Side chain by side chain: a minibinder for a Burkholderia lytic transglycosylase

The target is a lytic transglycosylase domain-containing protein from the Burkholderia cepacia complex. Enzymes of this family cut the glycan strands of the bacterial cell wall.

Target sequence: MWIRFLSVWLTATFLVVQPRAALADCFDDAASFHHVNPVILRAIAIVESGGKTDATNRNSNGSVDYGMMQINSIHLPSLARYGIGKADLYNGCKSVYLGAWILRRSIDRYGNTWEAVGTYNSSTPVYRDRYAAKIKAMVNRLLTQGNGDQK

The starting design, an 88-residue minibinder: PPGGVRLSEEAAEAFLRRVKEAAGLSAEEFRELVEAVEASEGSPYYDPETRTFSASAVYQVAREFFLARGVSDEDAFLFILKGDPENQ

The predicted pose of the binder on its target:
């Protein structure tokens, strides 16, 4: 029985291993948690940052996009209430969970549509529809990569 | 079966303690949360050979714990996110 869960158990003093595989697995986990399509999340990461956790981009309105999922600085004041700061936006798995959360909010507002996916980037129709087309094309590329595994 | 992030027993404990701090849980509330996670030991979420939990399963248990107590889904998610391991 896992009865020792509540006690600090320090008999094993090994360093905490940082699992690099955790980044790859976070898309499926975040998608399941927020009820969104994991292939769409992967496509967003590629289009937004090329999958790079350290990406930083300044927008014309003075806001900044942070991390792999390019989380906008407009979210920082509300996130701060929970102790979540800018450094967390550069954490790969936290970035994926936040991106999935933003996508879920768009889907709740606009329906389960490519329009909702486009609103991840912009609510302005021309930019929204252009972004949705980029994500749709990337989703198709990712799905056809799976077809290349036949032997 | 789909891959997912795994948490050692130590990492799961650290996660739950950070959630306790983020949400301001009382000692009784924290015990109830821990008991909910311990109840998942007999399920596919816990692997006794590696002594690891599915991270997504632990997060779902925490989410359900908060929802049952009237915490909004947004607040529950953000408390969980703050609890996420700080292996950066």
């Amino acid at each position: 029985m896992w009865i020792r869960f509540l006690s600090v158990w320090l008999t094993a003093t090994f360093l905490v291993v940082q699992p690099r595989a955790a980044l790859a697995d976070c898309f499926d986990d975040a998608a399941s948690f927020h009820h969104v399509n994991p292939v769409i999340l992967r496509a967003i990461a590629i289009v937004e940052s090329g999958g790079k956790t350290d990406a930083t981009n300044r927008n014309s309105n003075g806001s900044v996009d942070y991390g792999m999922m390019q989380i906008n600085s407009i979210h920082l004041p509300s996130l701060a209430r929970y102790g979540i700061g800018k450094a967390d936006l550069y954490n790969g798995c936290k970035s994926v969970y936040l991106g999935a959360w933003i996508l879920r909010r768009s889907i709740d507002r606009y329906g389960n549509t490519w329009e909702a996916v486009g609103t991840y980037n912009s609510s302005t129709p021309v930019y929204r529809d252009r972004y949705a087309a980029k994500i749709k094309a990337m989703v198709n590329r990712l799905l056809t990569q799976g077809n290349g595994d036949q032997k | 079966p789909p891959g997912g992030v795994r948490l050692s027993e130590e990492a799961a404990e650290a996660f739950l303690r950070r959630v306790k701090e983020a949400a301001g849980l009382s000692a009784e509330e924290f015990r109830e949360l821990v008991e909910a996670v311990e109840a998942s030991e007999g399920s596919p979420y816990y692997d006794p050979e590696t002594r690891t939990f599915s991270a997504s399963a632990v997060y779902q248990v925490a989410r359900e714990f908060f929802l049952a107590r009237g915490v909004s889904d947004e607040d529950a998610f953000l408390f969980i996110l703050k609890g996420d391991p700080e292996n950066q």

The site is mostly helical and brings together target residues from A22 to H35, L79 to I84 and N91 to W101. It mixes aromatic and aliphatic side chains with charged ones such as D29 and K94. The starting binder meets it with helices 3 and 4 and loops near both ends of its chain, while helix 2 rests against the target's N-terminal segment.

All structures and outcomes here are computed predictions, with no experimental measurements behind them. Each mutant is built on and compared with the current lead, the best design so far, which at first is the starting design.

1. The E9I variant is predicted to bind about as tightly as the starting design. In binder helix 1, E9 only grazes target F5, and the isoleucine finds no lasting partner. A hydrophobic side chain probably has little to offer without a surface to bury itself against. The substitution is not kept.

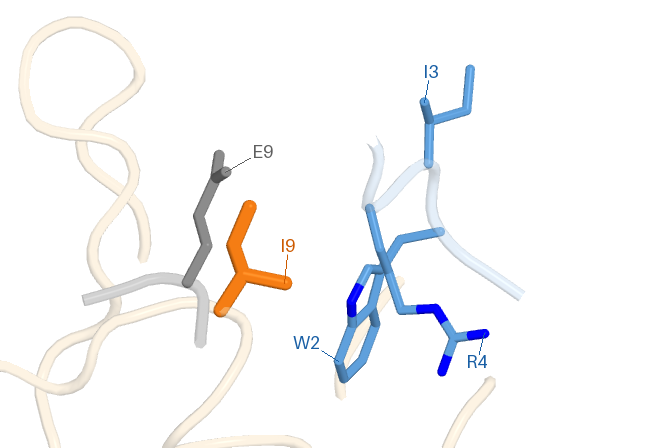
E9I near target W2, I3 and R4, with the old side chain in gray, the new one in orange and target residues in blue. These views use one predicted model apiece and draw its polar contacts as dashes; the text goes by what most predictions agree on, which may be fewer bonds.

2. The S56L mutant looks like an improvement in the predictions. Serine at this helix 3 position touches only target D29, whereas leucine keeps that contact and reaches target S32 and F33. The likely benefit is that a larger, nonpolar side chain covers surface the serine leaves open, including part of the aromatic F33. S56L becomes the current lead.

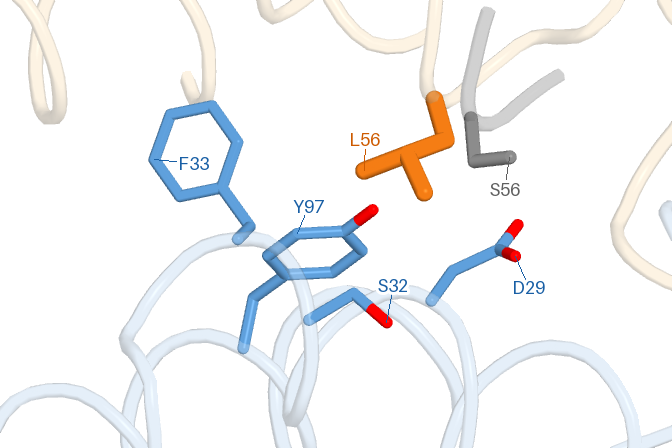
S56L with target D29, S32, F33 and Y97.

3. For Q88Y, the predicted call is no real change in binding. The binder's C-terminal glutamine brushes target Q18, P19 and R20, while tyrosine settles against target C93. Chain ends tend to be mobile, so the cost of holding this one still may cancel the value of the contact. The lead keeps Q88.

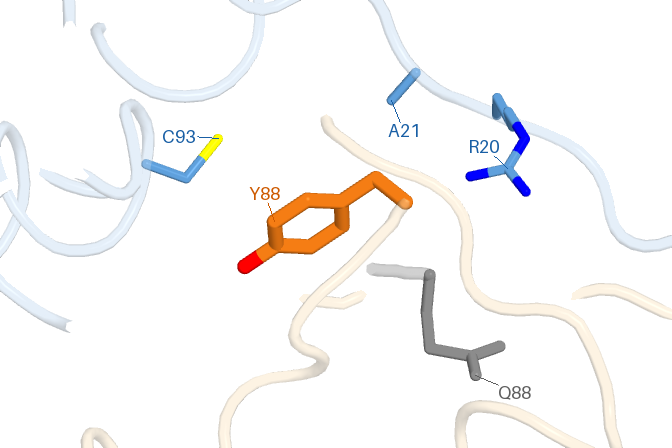
Q88Y with target R20, A21 and C93, the old binder laid onto the new pose.

4. For the binder carrying F77Q, predicted association is strongly disfavored relative to the current lead. F77 projects from helix 4 into a pocket lined by target F33, H34, Y97, L98 and W101. The glutamine mutant cannot be placed reliably on the target, so its contacts are unknown. A polar amide is presumably a poor replacement for a phenyl ring in such aromatic, greasy surroundings. F77 stays.

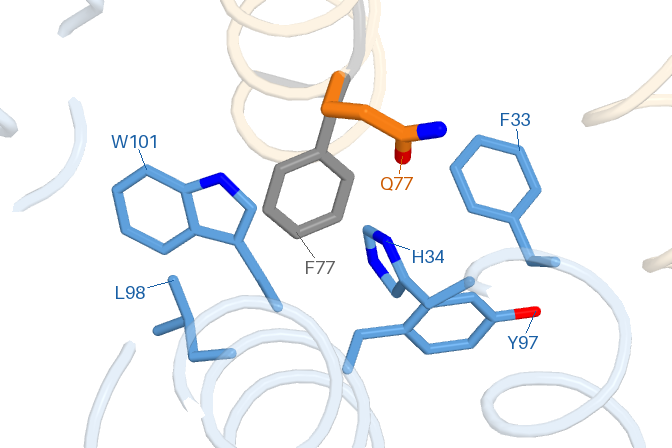
F77Q laid onto the earlier design's pose, with target F33, H34, Y97, L98 and W101.

5. The expectation is that Q60V leaves binding about the same. Q60, in helix 3, makes glancing contact with target S32 and F33, and valine just skims F33. The binder shifts, separating its L56 from target S32, its I80 from target F33 and its D84 from target K94. Those losses carry no clear penalty, but nothing is gained either, and Q60 is retained.

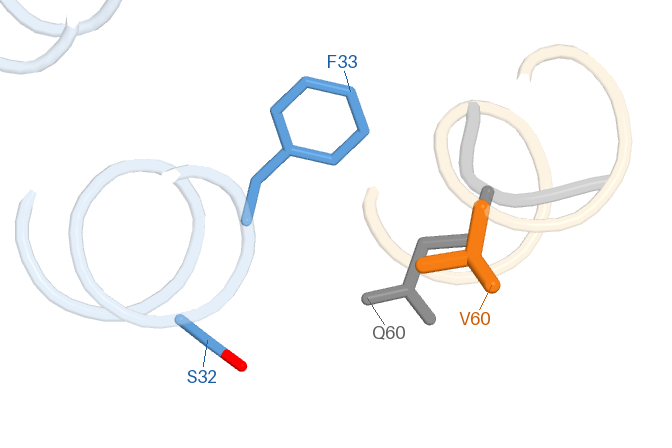
Q60V beside target S32 and F33.

6. The L56M variant is predicted to bind far less tightly than the current lead. Methionine still meets target D29 and S32 but lets go of F33. Elsewhere, binder E38 moves from target W2 to F5, and binder F53 also loses W2. Branched leucine may fit against target F33 in a way the longer, more flexible methionine cannot, although the contacts do not fully explain so large a drop. Leucine stays.

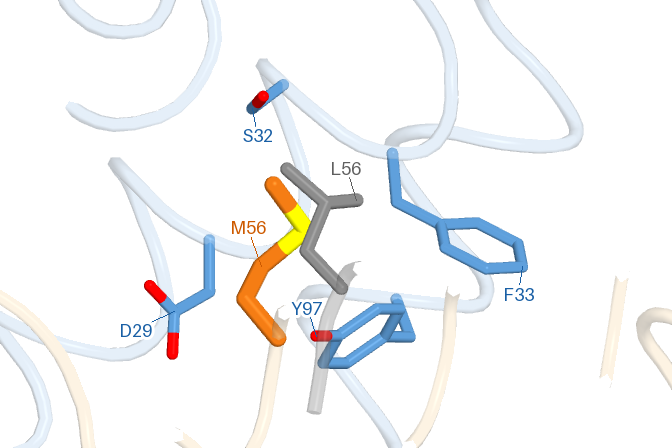
L56M with target D29, S32, F33 and Y97.

7. As modelled, the E10R mutant looks like a wash. Neither glutamate nor arginine at this helix 1 position holds a contact with the target, though binder R6 picks up one with target P19. Tolerance of a full charge reversal suggests that the position lies outside the working interface. The current lead is unchanged.

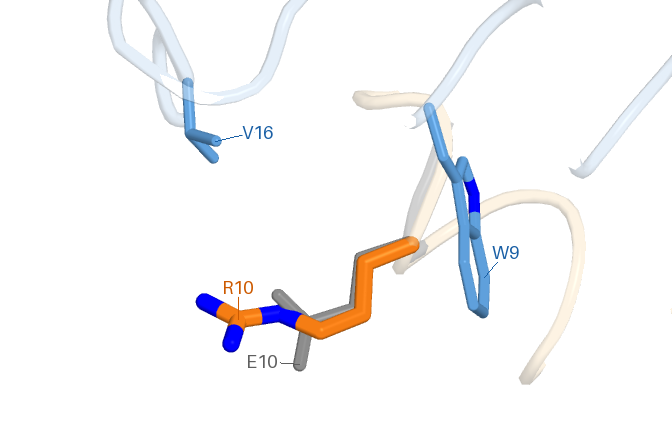
E10R with target W9 and V16, the old binder laid onto the new pose.

8. For N87S, the computed verdict is essentially no effect on binding. Asparagine in the binder's C-terminal loop has no stable partner, while serine forms a hydrogen bond to target N91. An exposed hydrogen bond largely replaces bonds to water, which may be why this one brings no clear gain. It is not carried forward.

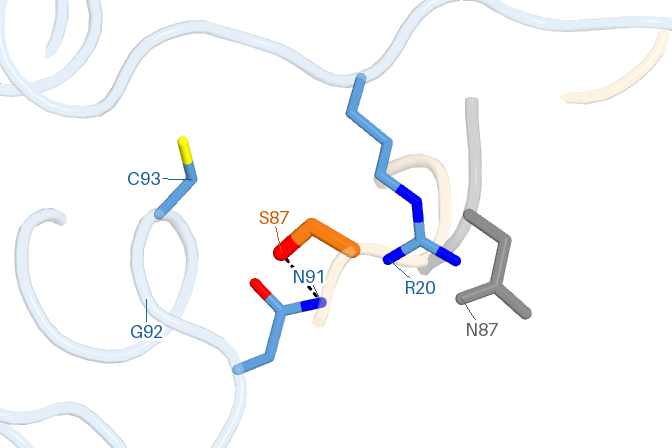
N87S with target R20, N91, G92 and C93, the old binder laid onto the new pose.

9. With F77M, modelled association is much less favorable than for the current lead. Methionine keeps the phenylalanine's contacts with target F33, H34 and W101 but misses Y97 and L98. The binder also moves, and its F53 leaves target W2. Taken with F77Q, this suggests that being nonpolar is not enough, and that the pocket needs the breadth and rigidity of a ring. The lead keeps F77.

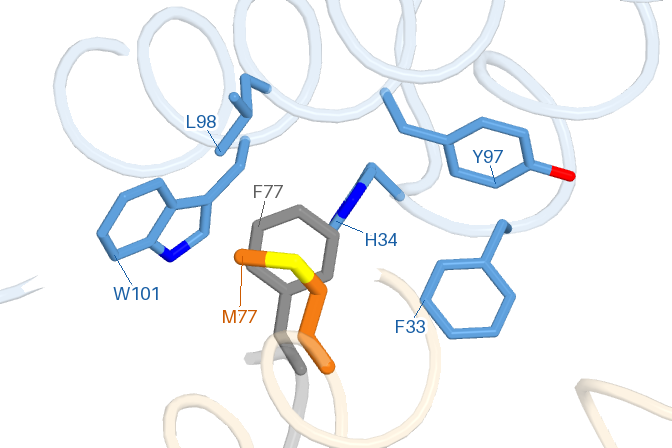
F77M among target F33, H34, Y97, L98 and W101.

10. A12L is expected to leave binding much as it is. Alanine in helix 1 lightly brushes target W2, and the larger leucine makes no consistent contact at all. The binder repositions, and its E38 and F53 both lose target W2. That this costs so little hints that contact with the target's N-terminus is dispensable. A12 remains.

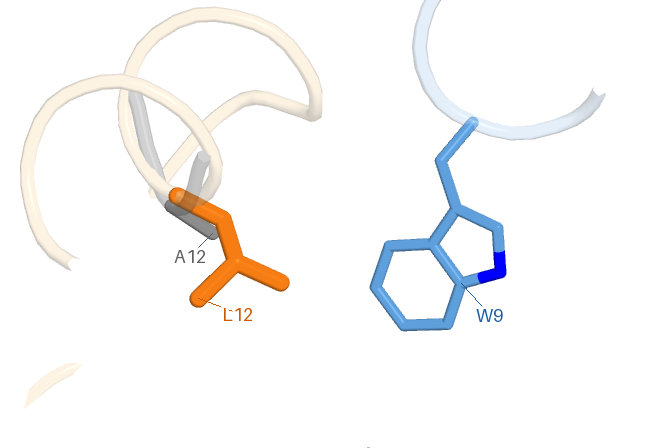
A12L with target W9, the old binder laid onto the new pose.

11. The D75E variant has about the same predicted affinity as the current lead. In helix 4, either acid lies against target Y82 and forms a hydrogen bond to it. The pose adjusts and binder L78 loses touch with target L79, but the extra methylene seems tolerable, perhaps because the carboxylate still finds the same partner. The lead keeps D75.

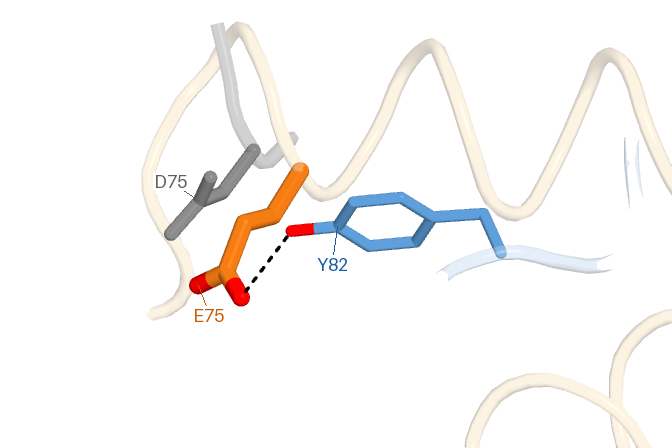
D75E beside target Y82.

12. The E41I mutant looks neutral in the predictions. Glutamate and isoleucine at this helix 2 position both make only marginal contact with target W2. Isoleucine could in principle pair well with a tryptophan, but here it apparently buries too little of the ring to matter. The substitution is set aside.

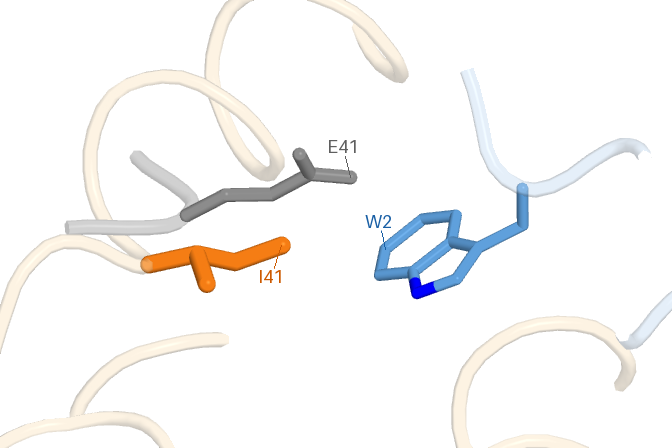
E41I beside target W2.

13. For L56A, the predicted call is reduced binding. Where leucine spans target D29, S32 and F33, alanine scarcely reaches D29, and the binder shifts. Serine, methionine and alanine all lack the contact with target F33 and all rank below leucine, which points to that contact as part of its advantage. Alanine costs less than methionine, so shape probably matters as well as reach. L56 is retained.

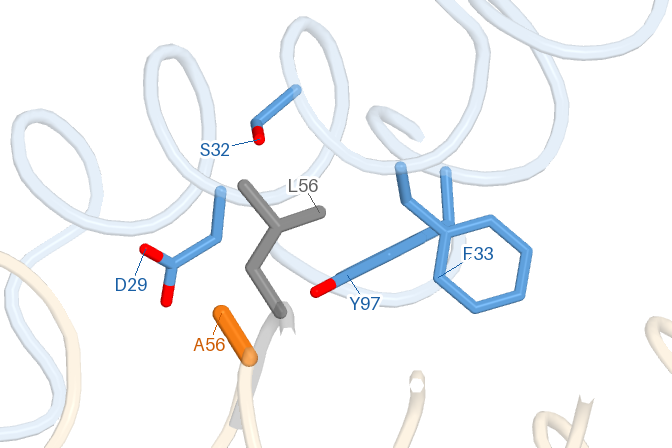
L56A with target D29, S32, F33 and Y97.

14. For the binder carrying E38Q, computed association is on par with the current lead. Both side chains lean from helix 2 onto target W2, although the pose changes. Glutamine preserves the shape of glutamate while removing its charge, so the charge seems to contribute little here. E38 stays.

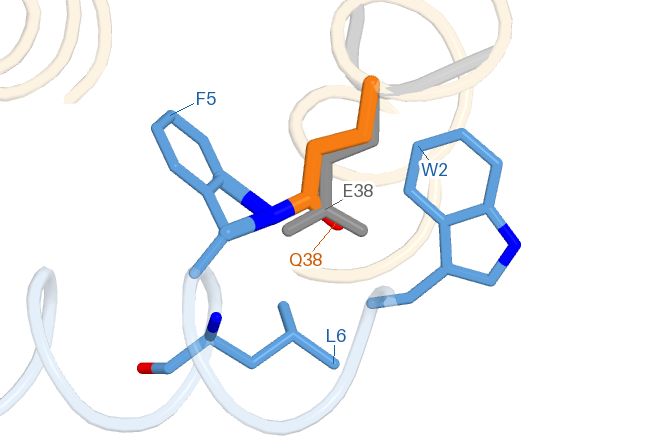
E38Q with target W2, F5 and L6, the old binder laid onto the new pose.

15. The prediction is that R63I weakens binding sharply. R63, in helix 3, lies along target F33 and donates a hydrogen bond to its backbone. No dependable bound arrangement emerges for the mutant, so the explanation rests on what is removed. Isoleucine is shorter and has no side-chain donor, so it probably cannot replace that combination of reach and hydrogen bonding. The lead keeps R63.

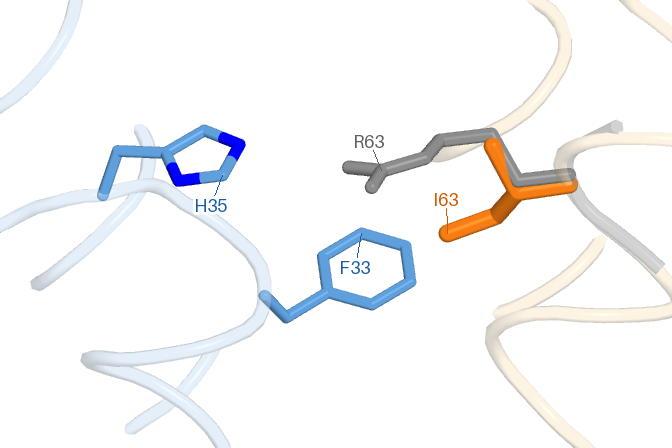
R63I laid onto the earlier design's pose, with target F33 and H35.

16. The D84E variant is predicted to bind more tightly than the current lead. In the loop after helix 4, aspartate touches target K94, while glutamate reaches both C93 and K94. The pose shifts, the backbone of binder P85 gains a hydrogen bond to target N91, and binder E86 forms a salt bridge with target K94. Since the charge is unchanged, the added length probably helps by letting the loop settle closer. D84E joins S56L in the current lead.

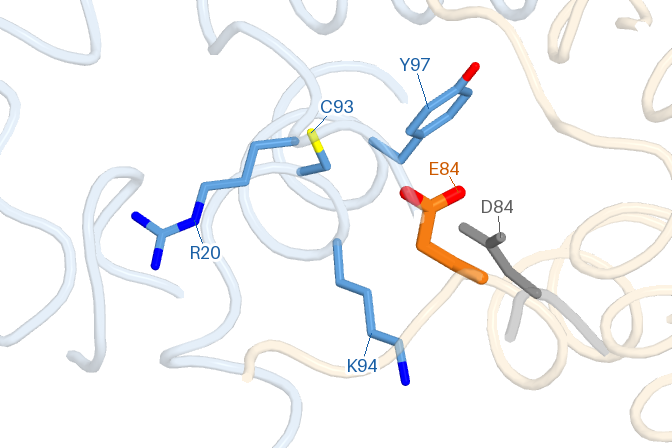
D84E with target R20, C93, K94 and Y97.

17. As modelled, the S40L mutant looks like a step forward. Neither serine nor leucine at this helix 2 position makes lasting contact with the target, so direct contacts do not explain the result. The binder shifts and its E84 gains target Y97. Binder E86 moves away from the like-charged target D88, but also gives up its salt bridge with target K94. Leucine favors helices more than serine does and might steady the fold, though that is conjecture. S40L is carried forward.

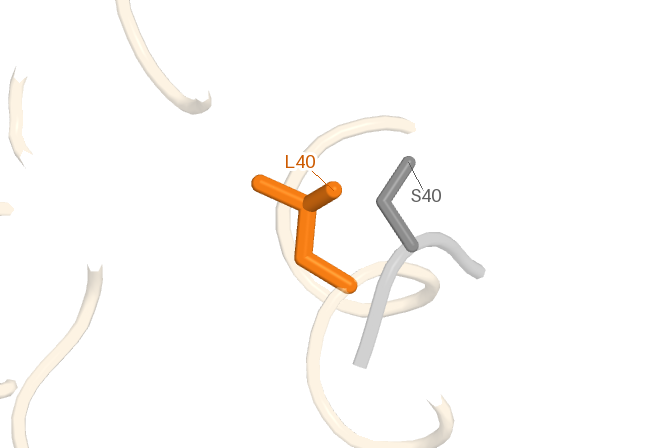
S40L, with no target residue close enough to be drawn.

The best design overall is S40L+S56L+D84E, which is predicted to bind far better than the starting design and has a confidently modelled interface.

Final sequence: PPGGVRLSEEAAEAFLRRVKEAAGLSAEEFRELVEAVEALEGSPYYDPETRTFSALAVYQVAREFFLARGVSDEDAFLFILKGEPENQ

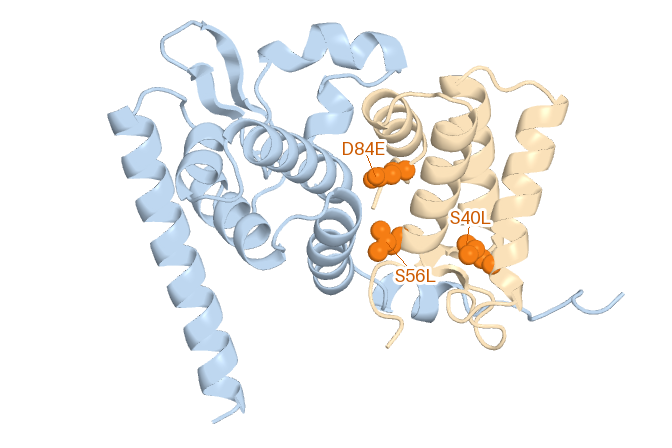
The whole final complex, with the target in pale blue, the binder in pale orange and side chains that differ from the start as orange spheres.

What does this target want from a binder? The predictions favor a close fit around target F33, supplied by binder helices 3 and 4. That means phenylalanine at binder position 77 to fill the aromatic pocket, leucine at 56 to span target D29 and F33, and arginine at 63 to reach the F33 backbone. Binder L78, F79 and L81 extend the nonpolar face toward target Y82, I84 and L98, though no mutant tests them. At binder position 75, either acid serves as a partner for target Y82.

Away from this core, the predictions favor glutamate over aspartate at binder position 84, beside target K94, and leucine over serine at 40, where the benefit appears indirect. They argue against glutamine or methionine at 77, isoleucine at 63, and a small side chain or methionine at 56. They also give little reason to pursue the target's N-terminal segment or isolated contacts at the binder's C-terminal tip, where the substitutions tried leave predicted binding about the same.